# Fitting a helical minibinder to a VapC toxin

The chemical problem at this site was to cover nonpolar side chains that lie among acidic and basic ones, without burying a charge that has no partner. The target was an archaeal VapC family toxin from a type II toxin-antitoxin system, and the binder was a 67-residue design with two helices. All structures and outcomes here were computed, and none was measured.

Target: MSEREPSKDFIDSSVFLGSLFDKDEKCFKYLDDLGYSGENIGFVSNLVFGEVLSNLVRREQIDEYLRIDLFKTLATLIDDALFQERLKNLKIEKEDLKRAKEIIEEIGHINDPADALLLAIAVNNNCNKFITIDKEIHEAKKRLSKRYKIVVESP

Starting binder: MLTRRELERLFRRIEELDRRNREAMRRAMADDDDEEFIRLAQIREAYGQSVLFLKGLRRDDDDRRRR

The two are predicted to dock like this:
Amino acid sequence: MSEREPSKDFIDSSVFLGSLFDKDEKCFKYLDDLGYSGENIGFVSNLVFGEVLSNLVRREQIDEYLRIDLFKTLATLIDDALFQERLKNLKIEKEDLKRAKEIIEEIGHINDPADALLLAIAVNNNCNKFITIDKEIHEAKKRLSKRYKIVVESP
Amino acid sequence: MLTRRELERLFRRIEELDRRNREAMRRAMADDDDEEFIRLAQIREAYGQSVLFLKGLRRDDDDRRRR
């Protein structure tokens, strides 16, 4: 077990939203399987959960009952994964700001400081992959891999 | 215990603050204002943490709706 290290997968908000709201089968299966086989371990930040919450509220087509149910489903999934240590919650550090500035300046396709901060947290915590369905982040895949050895991957 | 209306009001307030926060983060980065950028990120971190607190409201709502 310790001789083969699991992939450290930082999980973007788009994966949670795809699973919960957009019924994206790949997002759902990725989260359902996360951390069970020893092939990976998930990483997030409370920033990711805040972004998921905000996006669910902005989706006007979701009625209030469904929004509350989706929020409770998300909270249960996250709490279970954290308790079982299949998911780890990372805190923001000052060095993450420095890295986020570097990413914006050097990578090119990453213009949103919030996205840059998530990538910075992933890089500074030695994550191997950044799991997302965000097209703009995927456009930066080659530069991120070359500069930081982090692989942008879809679920 | 929050009513459904109060919970929806809280969610709308969080969304409004998050939207303003994202705009402010762009400004703080452009202005090289590190202290403001970190402060804004920590506010977002606090909203995200609330997800785990609201899990506990599920039982009371579920009982009322399912009965």
């Amino acid at each position: 077990m310790s001789e083969r290290e699991p992939s450290k997968d930082f999980i973007d908000s788009s994966v949670f939203l795809g699973s919960l709201f957009d019924k994206d089968e790949k997002c759902f299966k990725y989260l359902d399987d996360l951390g069970y086989s020893g092939e990976n371990i998930g990483f997030v930040s409370n920033l990711v959960f805040g972004e998921v919450l905000s996006n669910l509220v902005r989706r006007e087509q979701i009625d209030e009952y469904l929004r509350i149910d989706l929020f409770k489903t998300l909270a249960t999934l996250i709490d279970d994964a954290l308790f079982q240590e299949r998911l780890k919650n990372l805190k923001i550090e000052k060095e993450d700001l420095k890295r986020a500035k570097e990413i914006i300046e050097e990578i090119g396709h990453i213009n949103d400081p919030a996205d840059a901060l998530l990538l910075a947290i992933a890089v500074n915590n030695n994550c191997n992959k950044f799991i997302t369905i965000d097209k703009e982040i995927h456009e930066a895949k080659k530069r991120l891999s070359k500069r930081y050895k982090i692989v942008v991957e879809s679920p | 215990m929050l009513t459904r209306r109060e919970l929806e009001r809280l969610f709308r307030r969080i969304e409004e603050l998050d939207r303003r926060n994202r705009e402010a983060m762009r400004r703080a980065m452009a202005d090289d204002d590190d202290e403001e950028f970190i402060r804004l990120a920590q506010i977002r971190e606090a909203y995200g943490q609330s997800v785990l607190f609201l899990k506990g409201l599920r039982r009371d709502d579920d009982d009322r709706r399912r009965r």

Each candidate carried substitutions in the binder and was compared with the incumbent, the best design up to that point.

## 1. Isoleucine 14 to valine, glycine 48 to proline

Binder Ile14, in the first helix, lay against target Leu53, while Gly48, in the second, grazed target Asn46, Phe49 and Gly50. The double variant was predicted to bind far less tightly than the incumbent. No reliable placement emerged. Proline may have distorted the helix, but its effect could not be separated from that of valine.

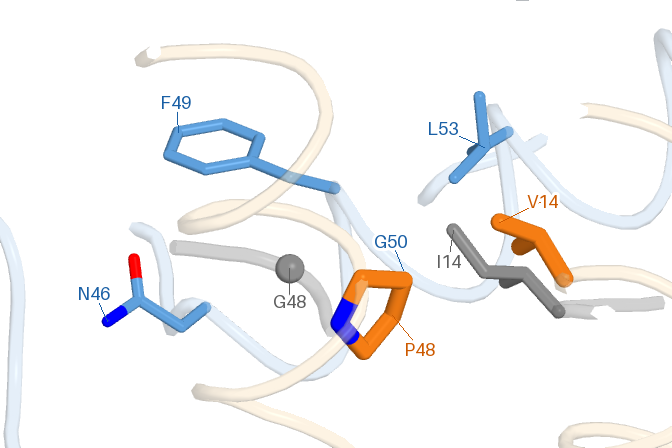
Glycine 48 to proline and isoleucine 14 to valine, overlaid on the earlier pose near target Asn46, Phe49, Gly50 and Leu53, with old side chains gray, new ones orange and target residues blue. Each close-up shows one of several predicted models, with close polar atoms joined by dashes; some don't hold up in repeat predictions, and the text doesn't count them.

## 2. Glutamate 8 to methionine

Binder Glu8, in the first helix, formed a salt bridge with target Arg67 but sat near the like-charged Glu64. The substitution did not appreciably move predicted binding and was not kept. Methionine touched both residues and Ile68, so nonpolar contact and relief of repulsion may have offset the lost bridge.

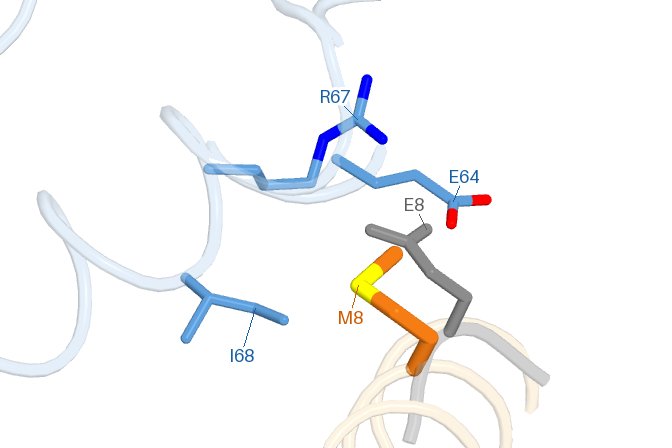
Glutamate 8 to methionine, beside target Glu64, Arg67 and Ile68.

## 3. Methionine 29 to leucine

Binder Met29, late in the first helix, rested on target Lys101, Ile104 and Pro113. Applied to the incumbent, leucine disfavored binding in the model. It kept Lys101 and Ile104 but lost Pro113, suggesting that the patch needed methionine's longer reach.

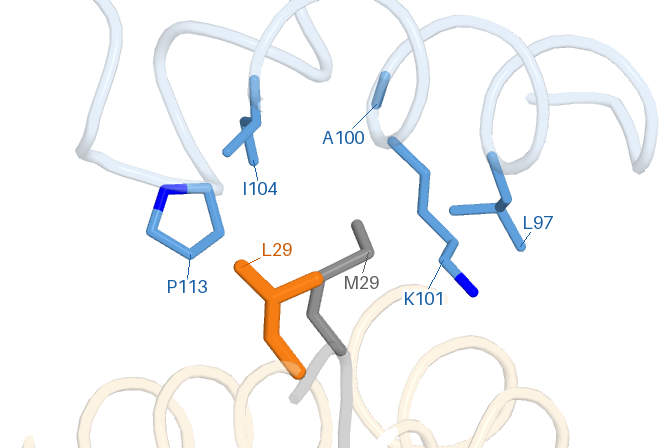
Methionine 29 to leucine, near target Lys101, Ile104 and Pro113.

## 4. Glutamate 8 to tyrosine, aspartate 18 to glutamine

In the binder's first helix, Glu8 paired with target Arg67 and Asp18 hydrogen-bonded to target Ser54. Predicted binding was impaired. Tyrosine replaced the salt bridge with a hydrogen bond, while glutamine kept Ser54 and reached the Gly50 backbone. The weaker link to Arg67 was a possible cause, though neither substitution was isolated here.

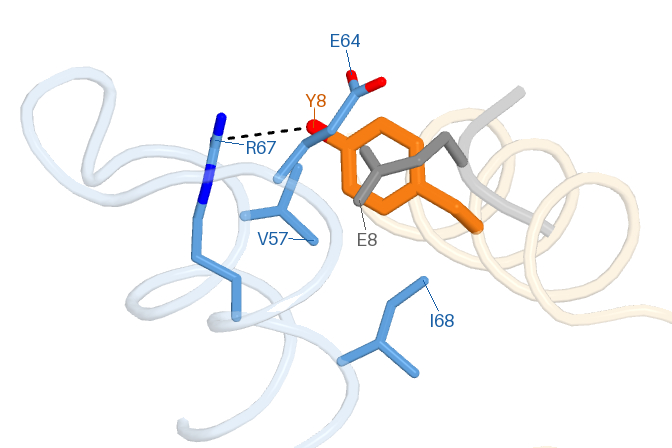
Glutamate 8 to tyrosine, among target Val57, Glu64, Arg67 and Ile68.

## 5. Glutamine 49 to glutamate, lysine 55 to leucine

In the binder's second helix, Gln49 brushed target Asn46, and Lys55 lay over target Ala75 and paired with Asp79. This variant was predicted to bind about as tightly as the incumbent, which stayed. Glutamate remained peripheral, and leucine's contact with Phe71 and Ala75 perhaps compensated for the missing salt bridge.

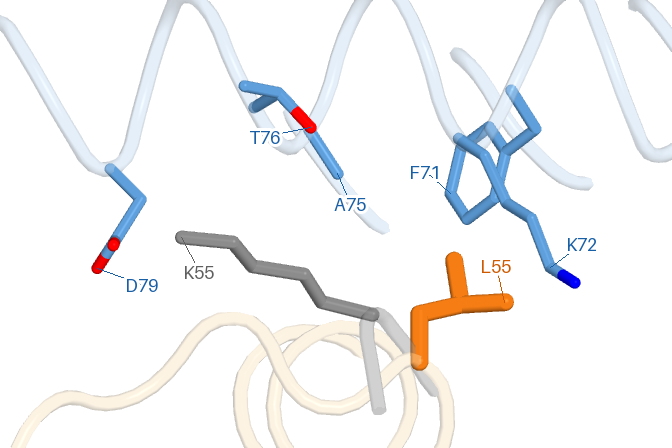
Lysine 55 to leucine, near target Phe71, Ala75 and Asp79.

## 6. Arginine 4 to glutamate, aspartate 18 to asparagine

Binder Arg4, early in the first helix, touched target Tyr65 and Ile68 and bridged to Glu64. Binder Asp18 hydrogen-bonded to target Ser54. The pair left computed binding about level and was set aside. Glutamate retained only Ile68, and asparagine preserved the hydrogen bond. The contacts did not explain why the losses cost so little.

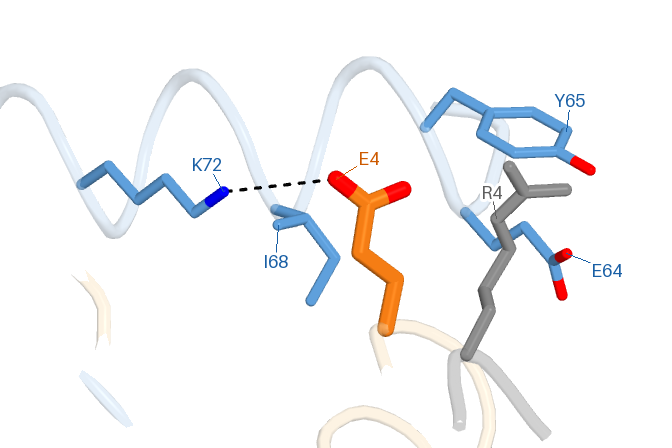
Arginine 4 to glutamate, beside target Glu64, Tyr65 and Ile68.

## 7. Arginine 44 to lysine, glutamine 49 to asparagine

In the binder's second helix, Arg44 skimmed target Asn46, Leu47, Glu51 and Ala114, and Gln49 skimmed Asn46. The substitutions were roughly binding-neutral in the prediction and were not adopted. Lysine bridged to Glu51 and asparagine hydrogen-bonded to Asn46. Losses in the first helix, including binder Phe11's contact with target Leu53, may have canceled these gains.

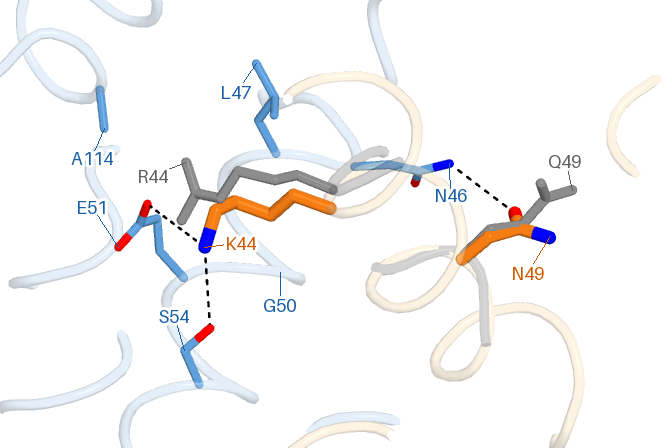
Arginine 44 to lysine and glutamine 49 to asparagine, near target Asn46, Leu47, Gly50 and Glu51.

## 8. Aspartate 32 to tyrosine

Binder Asp32, in the loop between the helices, formed a salt bridge with target Lys101. What followed the substitution was a decline in predicted binding. Tyrosine made only glancing contact with Glu105, apparently a poor exchange for the charge pair.

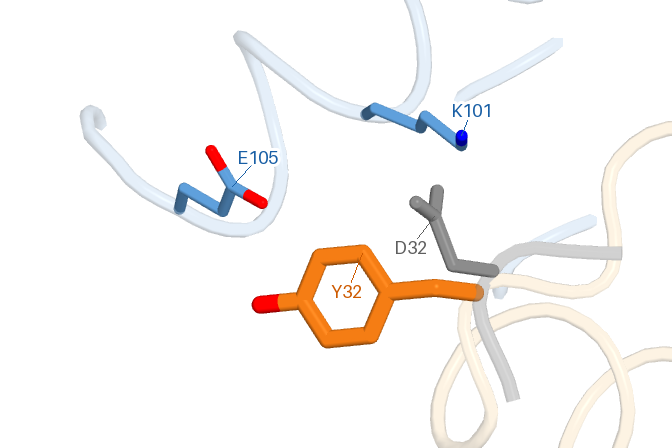
Aspartate 32 to tyrosine, with target Lys101 and Glu105.

## 9. Phenylalanine 11 to tyrosine

Binder Phe11, in the first helix, nestled among target Leu53, Val57, Arg67 and Phe71. The tyrosine variant was expected to bind about as well as the incumbent and did not replace it. Its ring still met Leu53 and Phe71, which suggested that these were the contacts that mattered most.

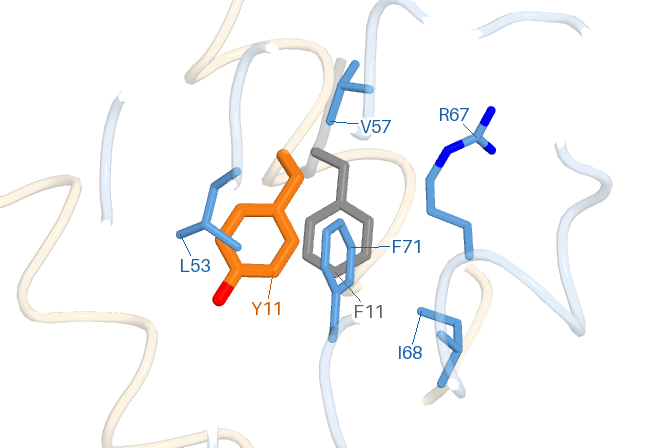
Phenylalanine 11 to tyrosine, among target Leu53, Val57, Arg67 and Phe71.

## 10. Glutamate 45 to arginine

Binder Glu45, in the second helix, touched target Asn46 and Ile92 and hydrogen-bonded to the Ile92 backbone. The substitution severely impaired predicted binding. The complex could not be modelled with confidence. A longer, positive side chain probably did not fit a site that had accommodated a hydrogen-bond acceptor.

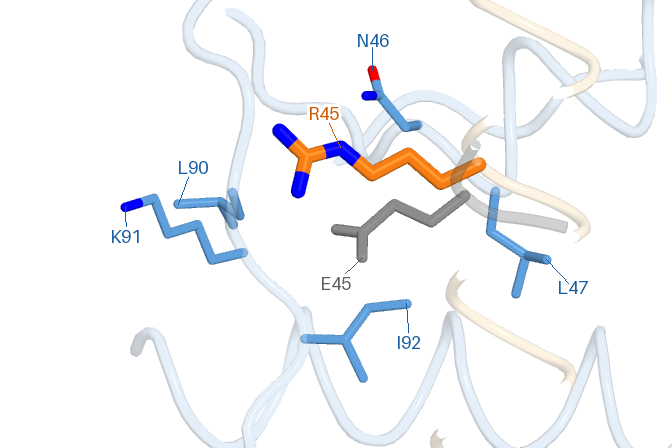
Glutamate 45 to arginine, near target Asn46, Lys91 and Ile92.

## 11. Glutamate 15 to alanine

Binder Glu15, midway along the first helix, lay against target Val57 and bridged to target Arg58. Alanine favored binding in the model, and this candidate became the incumbent. Its methyl group sat against Ser54 and Val57. Although the salt bridge vanished, as did binder Asp18's hydrogen bond to Ser54, a small helix-favoring residue may have fitted better and avoided desolvating a charge.

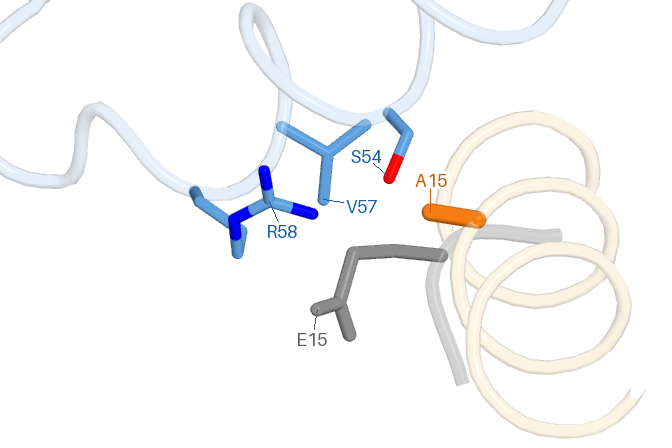
Glutamate 15 to alanine, beside target Ser54, Val57 and Arg58.

## 12. Glutamate 45 to aspartate

In the new incumbent, binder Glu45 still touched target Ile92 and hydrogen-bonded to its backbone. Predicted binding was enhanced, and aspartate was carried forward. It stayed against Ile92 but hydrogen-bonded to Asn46 instead, while binder Leu52 and Lys55 gained contacts around target Ala75. The shorter acid probably let the second helix settle closer, consistent with the poor showing of arginine here.

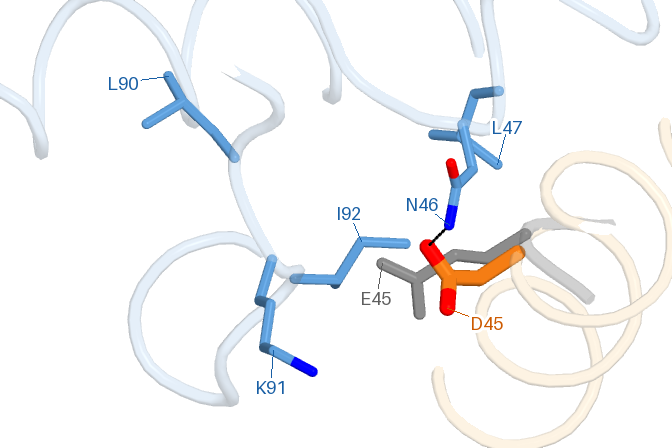
Glutamate 45 to aspartate, near target Asn46, Leu47 and Ile92.

## 13. Leucine 52 to tryptophan

Binder Leu52, in the second helix, sat among target Phe49, Ala75 and Ile78. The tryptophan variant was predicted to bind much less tightly. The indole kept Phe49 but traded Ala75 and Ile78 for Leu82, and binder Lys55 lost target Lys72, Ala75 and Thr76. The bulky ring seemed to have pried the helix away.

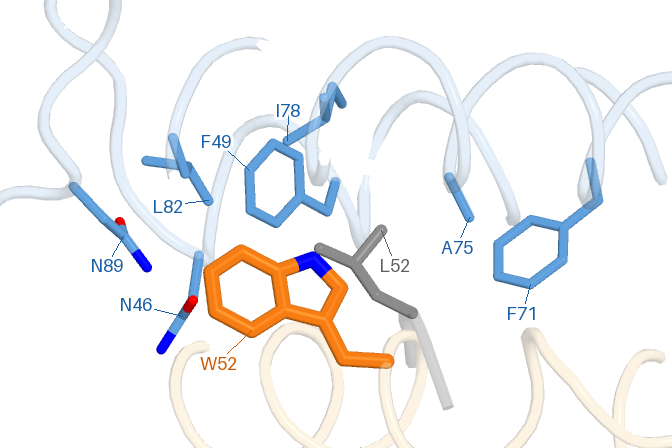
Leucine 52 to tryptophan, among target Phe49, Ala75, Ile78 and Leu82.

## 14. Arginine 4 to glutamate

Binder Arg4 now rested on target Tyr65 and Ile68 without a salt bridge. The substitution weakened computed binding. Glutamate kept both contacts, so its charge near target Glu64 and Asp69 was a plausible cause. In candidate 6, the accompanying asparagine or the different background may have masked this cost.

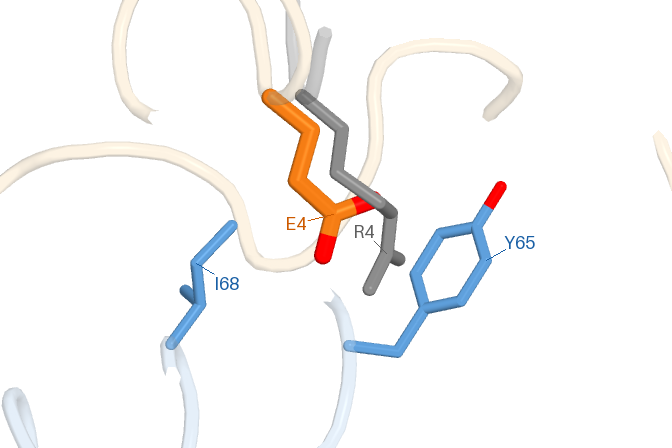
Arginine 4 to glutamate, against target Tyr65 and Ile68.

## 15. Alanine 41 to phenylalanine

Binder Ala41, in the second helix, lightly touched target Leu47, Ile92 and Leu117. Phenylalanine strongly disfavored binding in the prediction. No dependable binding geometry was found. The neighbors were nonpolar, but the gap was probably too small for a ring.

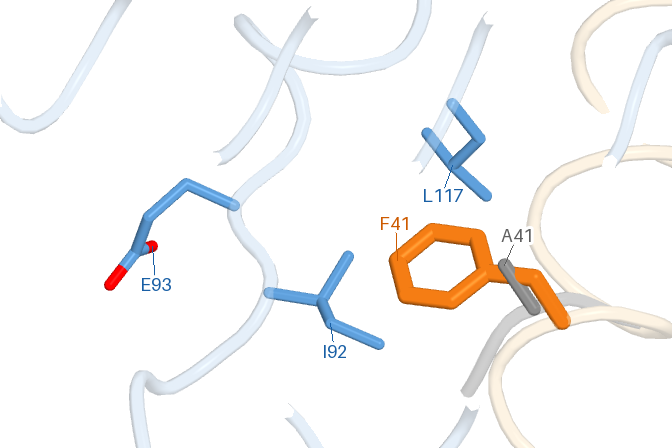
Alanine 41 to phenylalanine, near target Ile92, Glu93 and Leu117.

## 16. Glutamate 8 to tyrosine

Binder Glu8 still paired with target Arg67 beside Glu64. The modelled result was impaired binding. Tyrosine hydrogen-bonded to Arg67 and reached Ile68, while binder Arg4 lost Ile68, though it gained a bridge to Asp69. Since methionine had also given up the Arg67 bridge with little effect, the rigid ring was a likelier cause than the lost charge alone.

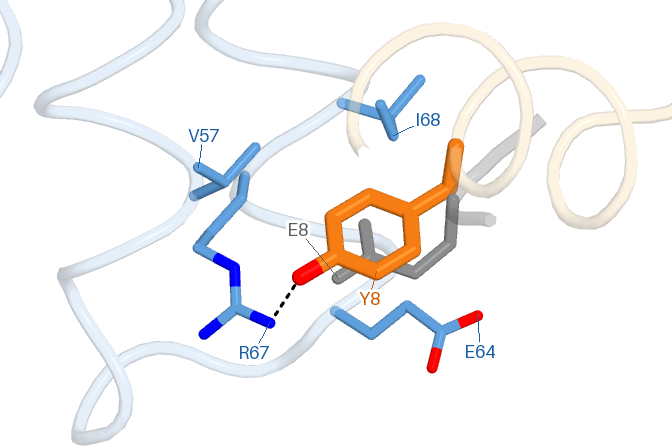
Glutamate 8 to tyrosine, beside target Glu64, Arg67 and Ile68.

## 17. Isoleucine 38 to glutamate, arginine 58 to leucine

Binder Ile38, in the second helix, touched target Leu97, and binder Arg58, in the loop after that helix, lay near the like-charged target Lys72. The double variant was predicted to bind more tightly and became the incumbent. Glutamate kept Leu97 and reached Lys94, while leucine only grazed Ile68 and Lys72. Better charge matching at either position could have accounted for the gain, but neither was tried alone.

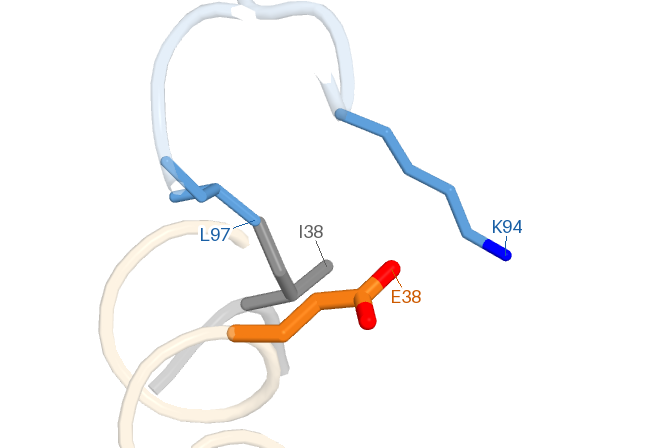
Isoleucine 38 to glutamate, with target Lys94 and Leu97.

## What the target wants from a binder

Candidate 17 was the best design overall, combining Ala15, Glu38, Asp45 and Leu58. Its interface was modelled with confidence, and its predicted binding was far better than that of the starting design.

Final binder: MLTRRELERLFRRIAELDRRNREAMRRAMADDDDEEFERLAQIRDAYGQSVLFLKGLLRDDDDRRRR

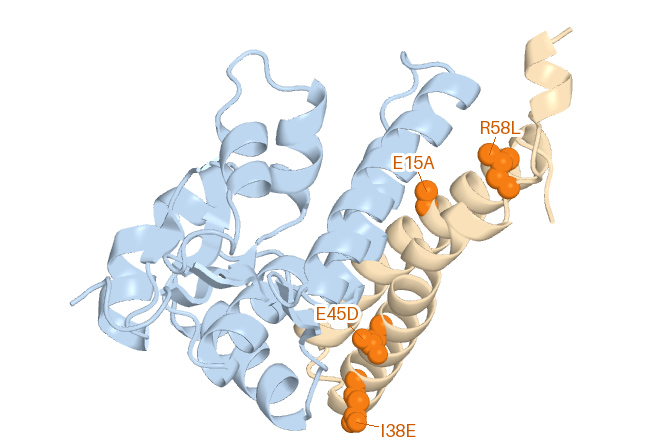
The final complex, with the target pale blue, the binder pale orange and side chains that differ from the start as orange spheres.

The predictions favored nonpolar side chains of the right size at the heart of the interface: an aromatic ring at binder position 11 against target Leu53 and Phe71, leucine at 52 against Phe49, Ala75 and Ile78, and methionine at 29 reaching Pro113. Binder Phe37, never varied, covered target Leu97 and Pro113. Where space appeared tight, they favored alanine at binder positions 15 and 41 and a short acid at 45, hydrogen-bonded to target Asn46.

Around the rim, the predictions favored arginine at binder position 4 near target Asp69 and aspartate at 32 facing target Lys101. Binder Glu38 near target Lys94 and the uncharged Leu58 near target Lys72 were supported only as a pair. Added salt bridges were no guarantee of better predicted binding. The models argued against rings at binder positions 8, 32, 41 and 52, against arginine at 45 and, less certainly, against proline within the second helix.